# Substitutions in a minibinder against an actinomycete cyclase

The target is a cyclase from Actinomycetes.

Target sequence: MTRTFIERTVIDAPLEAVWTNSLSIDVHLASMRRSSERAVAGVVSGLNGLDETVTWRARHFGLWFEMTSRITELDPYRRFVDEQTTGPFQSFRHEHEFTWRQGHTEMVDIVHLASPILPRSTEAMILLPYMRRLIRQRNAHLVRSSEPSAPSVPQKRPSSSNS

Starting binder sequence: DMSPEEREMFMTLRIVMHALEEFREAGDEEDDEDDRELKRNIAALLREMRRQKPDHPEVVRLLEEVERAFREAQ

Backbone model:
């Protein structure tokens, strides 16, 4: 049974910067430090591209996993898709969409996955929230990596009125 | 032999134990809303399993171990 979740992220940065960072192996690895993720085969640094593969090794739930993914669709500055070719899922497909909108980039992540045969409650209550957490962690890092440095002055008067 | 229901509990408990180990290794530094949701879900699963009163000795023992690990991860 395939399950789907969607995450939407607004990034105050040019679309080209967000696109480039989203395809960067190095940015991805920096975003996944909690799982000790490494790229061990395929494109191990730099930018990923159409039909290229990466084999990731990461620690989740106290166990080491390897997953090989391939970029199966790529429409520059609009959309790309990576899919598992070998790994712990029965299937895994991650669509990345980018839109420039009103001075910022809107990024949409659509994740489709089917786990191996797991109890439905375990999949719904443990696996899916865990995967959403990983996507949100990666996206928070993309925000930090893509946005210009914010002023380092602490906010003394938070205000919704900026003029 | 375990019933089908007890086998499902056993598999789920093994997964939960691994999840709790991951929380313990990370410590308390980054318990965000996603972490809290997972912990709430684990609590709910454990309460339901206890309510079902499993009989199989291996399931009962693992349930006790996971419940203990969960309390330590709070």
């Amino acid at each position: 049974m395939t399950r789907t979740f969607i995450e939407r992220t607004v990034i105050d940065a040019p679309l080209e910067a967000v696109w480039t960072n989203s395809l960067s192996i190095d940015v991805h690895l920096a975003s996944m430090r909690r799982s000790s993720e490494r790229a061990v085969a395929g494109v191990v640094s730099g930018l990923n591209g159409l039909d290229e593969t990466v084999t990731w090794r990461a620690r989740h739930f106290g166990l080491w996993f390897e997953m090989t993914s391939r970029i199966t669709e790529l429409d520059p500055y609009r959309r790309f898709v990576d899919e598992q070719t070998t790994g712990p899922f029965q299937s895994f497909r991650h669509e990345h969409e980018f839109t420039w909108r009103q001075g910022h980039t809107e990024m949409v992540d659509i994740v489709h996955l089917a786990s191996p045969i797991l109890p439905r409650s375990t999949e719904a209550m443990i696996l899916l929230p865990y995967m959403r957490r990983l996507i949100r962690q990666r996206n928070a890092h993309l925000v930090r990596s893509s946005e210009p440095s914010a002023p380092s002055v602490p906010q003394k008067r938070p205000s919704s009125s900026n003029s | 032999d375990m019933s089908p229901e007890e086998r499902e509990m056993f598999m789920t408990l093994r997964i939960v134990m691994h999840a709790l180990e991951e929380f313990r290794e990370a410590g308390d530094e980054e318990d965000d809303e996603d972490d809290r949701e997972l912990k709430r879900n684990i609590a709910a699963l454990l309460r339901e399993m206890r309510r079902q009163k499993p009989d199989h000795p291996e399931v009962v023992r693992l349930l006790e171990e996971v419940e203990r690990a969960f309390r330590e991860a709070q």

All structures and outcomes here are computed predictions, untested by experiment.

## H to G at position 18

With this substitution, predicted binding improves greatly over the starting design. H18, in the binder's first helix, packs against target F61 and hydrogen bonds to its backbone, whereas G18 only grazes F61 and G62. Lost contacts cannot explain a gain, but removing the side chain may let the helix settle closer to this target loop. The mutant becomes the parent.

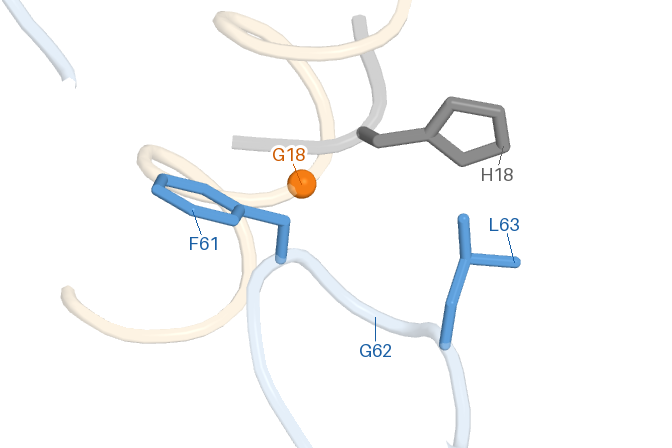
H to G at position 18 beside target F61, G62 and L63, with the old side chain gray, the new residue orange and the target blue. In every panel, a dashed line is a polar contact in that particular model; the discussion ignores those that don't recur across predictions.

## E to D at position 25, L to K at position 38

This mutant is predicted to bind far worse than the parent and has no reliable placement on the target. In the parent, E25 forms a salt bridge with target R59, and L38, in the second helix, rests on target I126, P129 and Y130. A charge on that nonpolar patch is plausibly costly, though the shorter acid at 25 may contribute. Neither is kept.

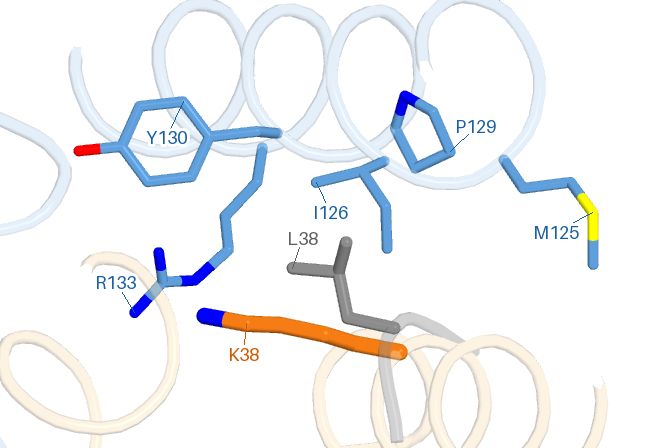
L to K at position 38, laid onto the parent's pose, near target I126, P129 and Y130.

## E to Q at position 22, E to L at position 25

Predicted affinity falls steeply relative to the parent, and the binder's position becomes uncertain. The parent's E22 hydrogen bonds to target Y130 and the backbone of F61, while E25 pairs with R59. Both substitutions remove negative charge, and this mutant cannot separate their effects. The parent stays.

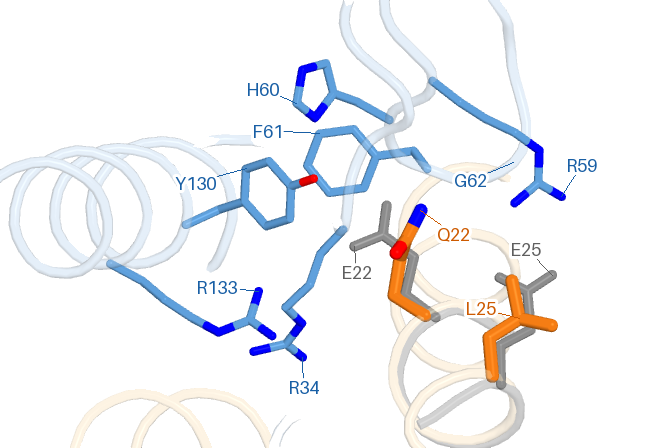
E to Q at position 22 and E to L at position 25, laid onto the parent's pose, near target R59, F61 and Y130.

## I to M at position 42, A to V at position 44

Modelled binding improves over the parent. Both positions lie in the second helix. M42 merely brushes target I126, as I42 does, but V44 packs against target M125, which A44 hardly reaches. The added nonpolar contact is a plausible cause, although neither substitution is tested alone. Both enter the parent.

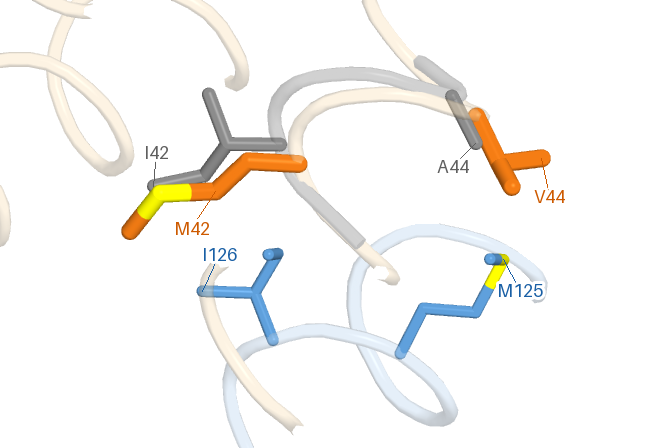
I to M at position 42 and A to V at position 44, with target M125 and I126.

## D to K at position 34, L to I at position 45

This mutant looks like a much poorer binder than the parent, with no dependable pose predicted. Binder D34 lies against target R133 and forms a salt bridge with R136, so lysine would bring like charges together. Binder L45 packs against target M125 and I126, where a β-branched isoleucine may fit differently. Either could be responsible, and both are dropped.

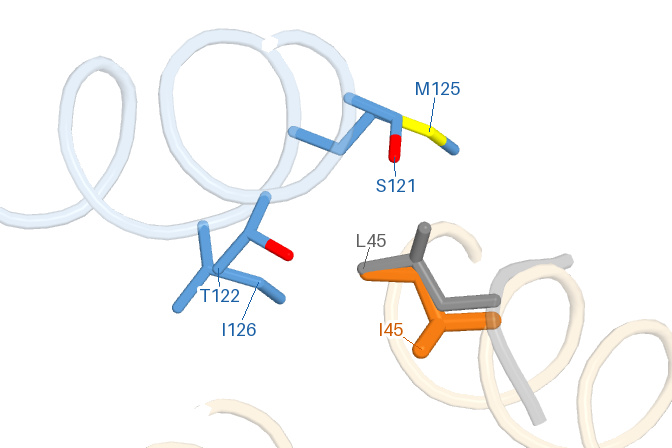
L to I at position 45, with target S121, T122, M125 and I126.

## A to L at position 19

Computed affinity rises relative to the parent. A19, in the first helix, contacts target F61, while the longer leucine reaches both F61 and Y130. Binder E22 also gains a salt bridge with target R133. Leucine appears to fill space between the aromatic rings and may help position the nearby glutamate. L19 is carried forward.

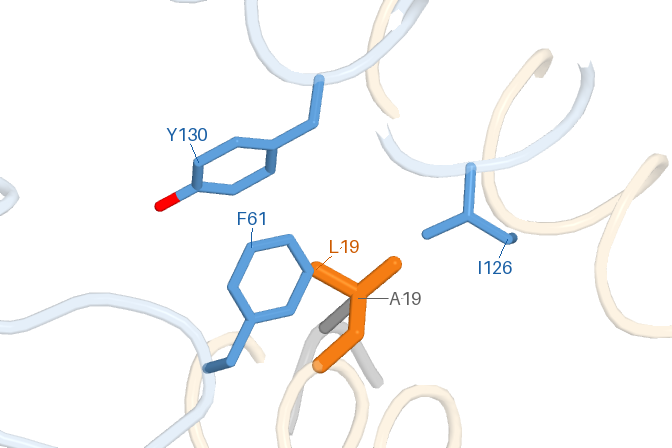
A to L at position 19, with target F61, I126 and Y130.

## E to H at position 22

Predicted binding deteriorates versus the parent. Binder H22 lies against target R34 and hydrogen bonds to R133, but gives up the glutamate's hydrogen bonds to Y130 and the F61 backbone, along with its salt bridge to R133. A largely neutral ring seems a poor replacement for the carboxylate, even with binder D34 now packing against target R136. E22 is retained.

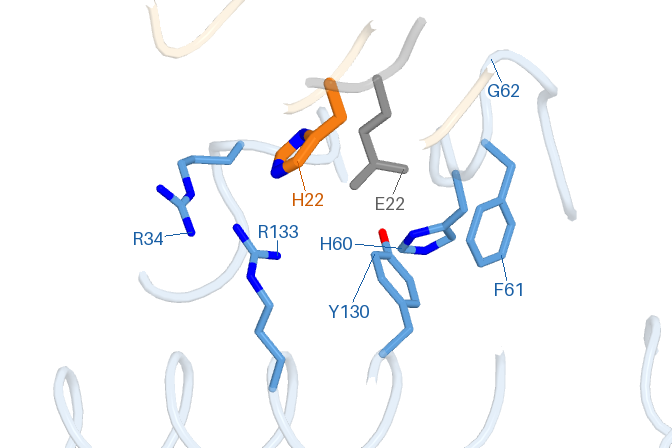
E to H at position 22, with target R34, F61, Y130 and R133.

## D to Y at position 35

In the prediction, this mutant binds neither better nor worse than the parent. Binder Y35 packs against target R133 in place of the aspartate's salt bridge, and binder E22 also loses its bridge to R133. However, binder D32 now pairs with R133, and binder E30 with target R34, so neighboring acids may compensate. The parent is unchanged.

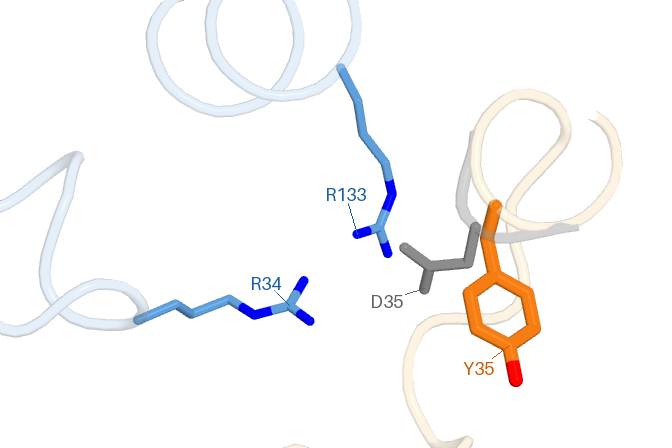
D to Y at position 35, with target R34 and R133.

## I to L at position 15

Predicted affinity stays level with the parent's. Both side chains reach from the first helix to target F61 and L118, with leucine trading contact at T122 for contact at I126. This mostly nonpolar surface apparently accepts either shape. I15 stays.

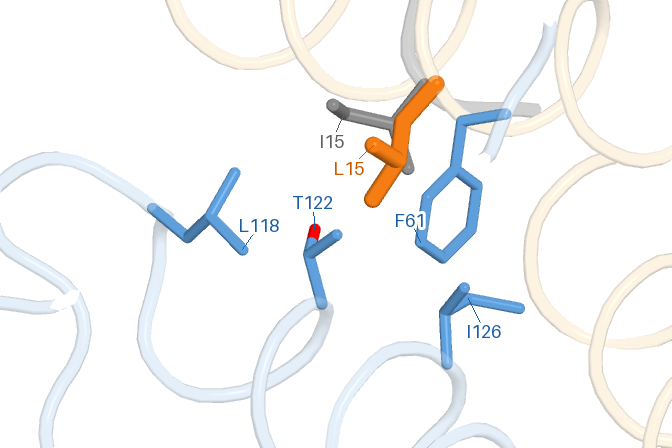
I to L at position 15, with target F61, L118, T122 and I126.

## E to A at position 25, D to K at position 55

Modelled binding holds steady versus the parent. Binder A25 gives up the salt bridge and packing with target R59, and binder I15 slips away from target L118. Position 55, in a binder loop, makes no lasting contact as either residue. The R59 bridge therefore seems dispensable, perhaps because water competes well for such charges. Neither substitution is adopted.

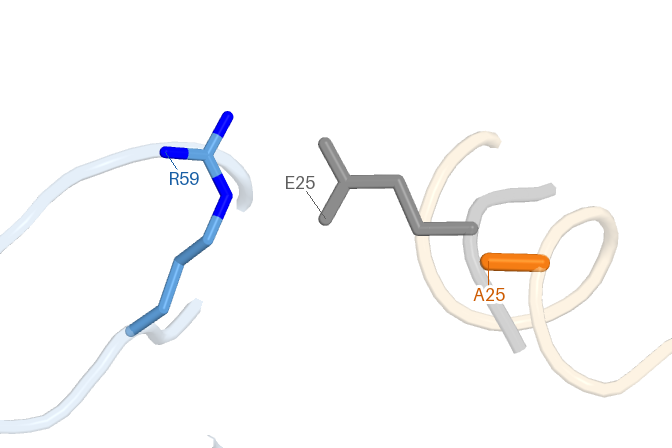
E to A at position 25, with target R59.

## E to D at position 37

This mutant is expected to bind about as well as the parent. E37, in the second helix, only skims target P129, and the shorter aspartate makes no persistent contact. There seems to be little to lose here, and the parent is kept.

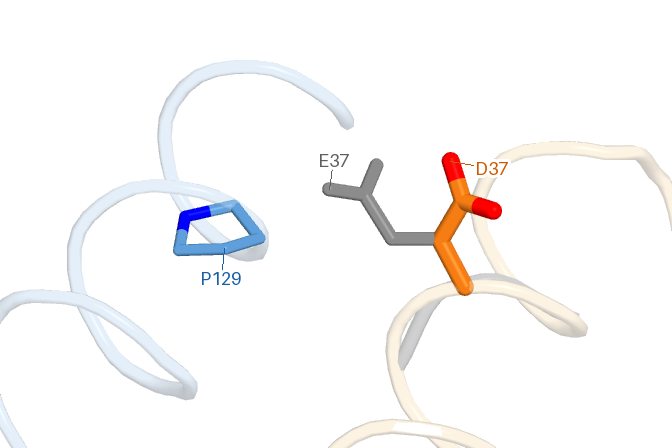
E to D at position 37, with target P129.

## E to K at position 22, E to A at position 25

Computed affinity drops sharply relative to the parent. Binder K22 loses the glutamate's hydrogen bonds and salt bridge, keeping only a glancing contact with target Y130, while A25 again lets go of target R59. Since A25 is tolerated alongside K55, the likelier cause is the positive charge at 22, which replaces a partner of target R133. Both are discarded.

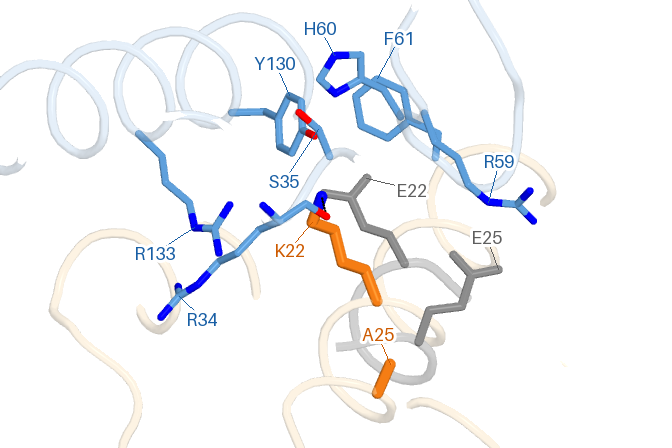
E to K at position 22 and E to A at position 25, with target R59, F61, Y130 and R133.

## D to N at position 35

Predicted binding is essentially unchanged from the parent. Binder N35 hydrogen bonds to target R133 instead of forming a salt bridge, and binder I15 loses contact with target L118. Together with the tyrosine mutant, this suggests that position 35 can engage the arginine without a charge. D35 remains.

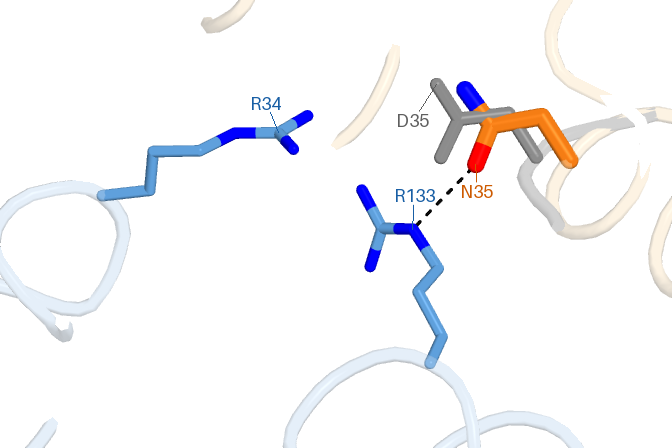
D to N at position 35, with target R34 and R133.

## N to I at position 41

This mutant looks like a far weaker binder than the parent in the model. N41, in the second helix, packs against target M125 and hydrogen bonds to its backbone. Isoleucine touches M125 and P129 but has no side-chain donor, and binder L38 shifts from target I126 toward R133. The extra nonpolar contact apparently cannot repay these changes, so N41 is kept.

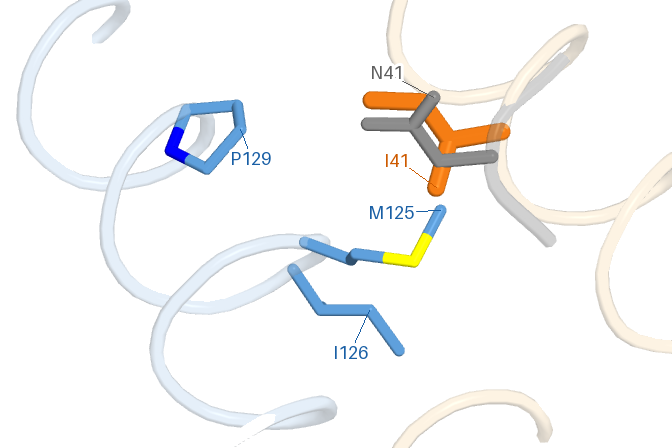
N to I at position 41, with target M125, I126 and P129.

## N to W at position 41

Predicted affinity falls far below the parent's. Tryptophan also packs against target M125 and P129 without making the backbone hydrogen bond. Two very different side chains share this loss, which suggests that the small amide's bond matters more than added surface. The parent stays.

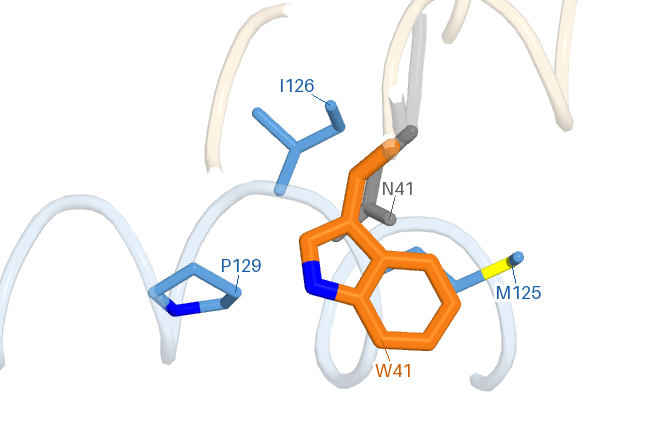
N to W at position 41, with target M125, I126 and P129.

## E to Y at position 25

Computed binding holds level with the parent. Binder Y25 leaves target R59 and finds no stable partner. This substitution alone confirms that the model tolerates losing the bridge, and it points to K38 and Q22 as the likelier problems in the earlier mutants carrying D25 and L25. E25 is retained.

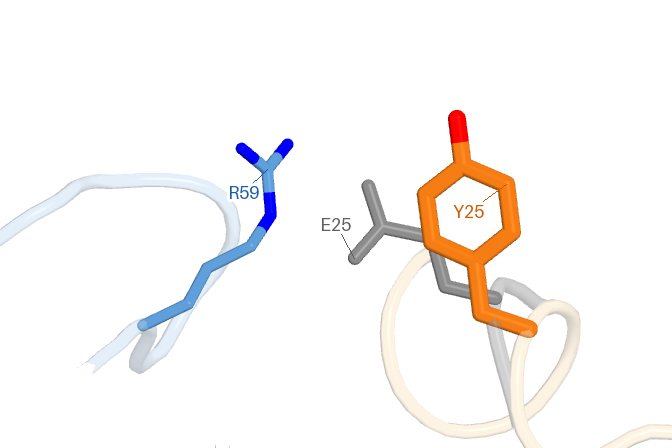
E to Y at position 25, with target R59.

## L to Y at position 19, E to Y at position 22

This mutant is predicted to be a much worse binder than the parent. Binder Y19 still contacts target F61 and Y130, but Y22 lies against target R34 with none of the glutamate's polar bonds. Binder L38 loses target Y130, while binder D32 picks up R133. The result fits the other replacements of E22, though crowding by Y19 may add to it. Neither is kept.

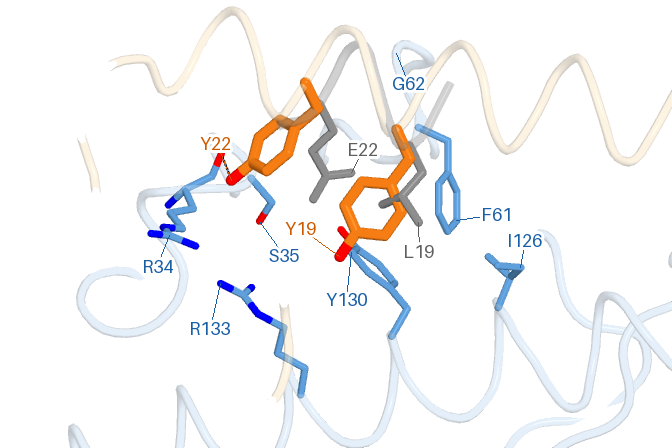
L to Y at position 19 and E to Y at position 22, with target R34, F61, Y130 and R133.

## E to A at position 21, E to R at position 37

Modelled affinity remains near the parent's. Binder A21 loses a marginal contact with target G62. Binder R37 brings a like charge close to target R136, against which binder D34 now packs. Both positions seem peripheral, where a flexible arginine may escape much of the repulsion. The parent is unchanged.

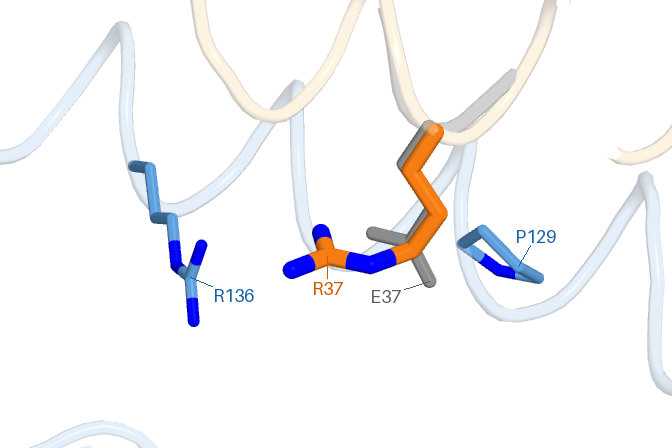
E to R at position 37, with target P129 and R136.

## M to E at position 11, L to M at position 19

Predicted binding deteriorates markedly versus the parent. Binder M11 covers the target's nonpolar loop of I117, L118 and P119, which E11 abandons, and binder I15 also loses L118. Binder M19 keeps target F61 and Y130 and adds I126. The lost packing at 11 is the more plausible cause, though it is not isolated. Both are dropped.

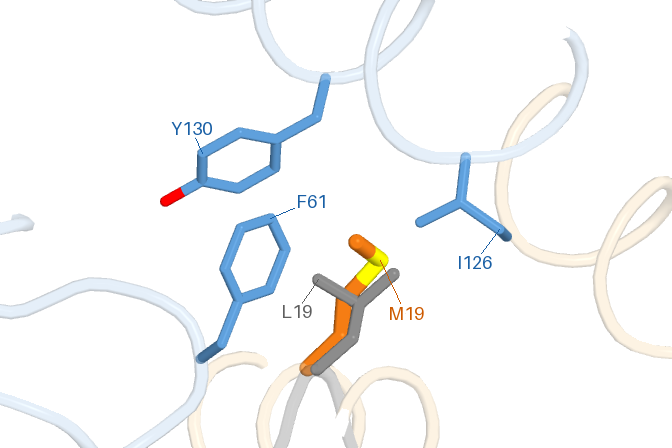
L to M at position 19, with target F61, I126 and Y130.

## The final design and what the target favors

The best design carries G18, L19, M42 and V44. It is predicted to bind far better than the starting design, with a confidently modelled interface.

Final binder sequence: DMSPEEREMFMTLRIVMGLLEEFREAGDEEDDEDDRELKRNMAVLLREMRRQKPDHPEVVRLLEEVERAFREAQ

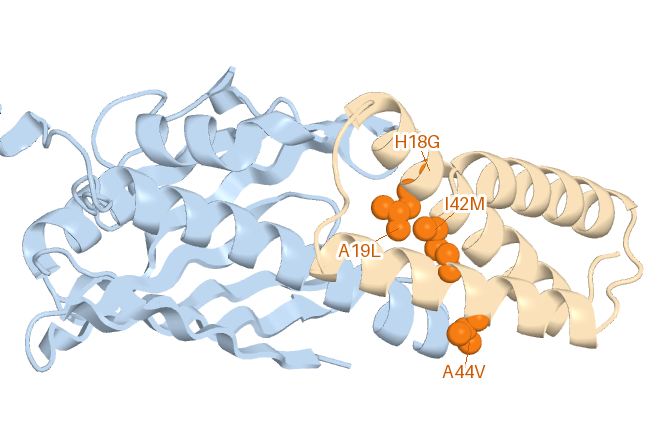
The final complex, with the target pale blue, the binder pale orange and the side chains that differ from the start as orange spheres.

The predictions favor nonpolar side chains across both binder helices. In the first, M11 and I15 cover the target loop around L118, with leucine equally acceptable at 15, and L19 spans target F61 and Y130. Glycine is preferred to histidine at 18, where the final binder's backbone hydrogen bonds to that of target G62. In the second helix, L38, V44 and L45 cover the target surface formed by M125, I126, P129 and Y130.

The best-supported polar requirements are glutamate at 22, for target F61, Y130 and R133, and asparagine at 41, for the backbone of target M125. Every mutant replacing either is predicted to bind worse. Charges at 11 and 38, and lysine at 34 facing the target's arginines, also seem best avoided, although that evidence comes from paired substitutions. Binder positions 21, 25, 35 and 37 appear more forgiving, even where a salt bridge is lost.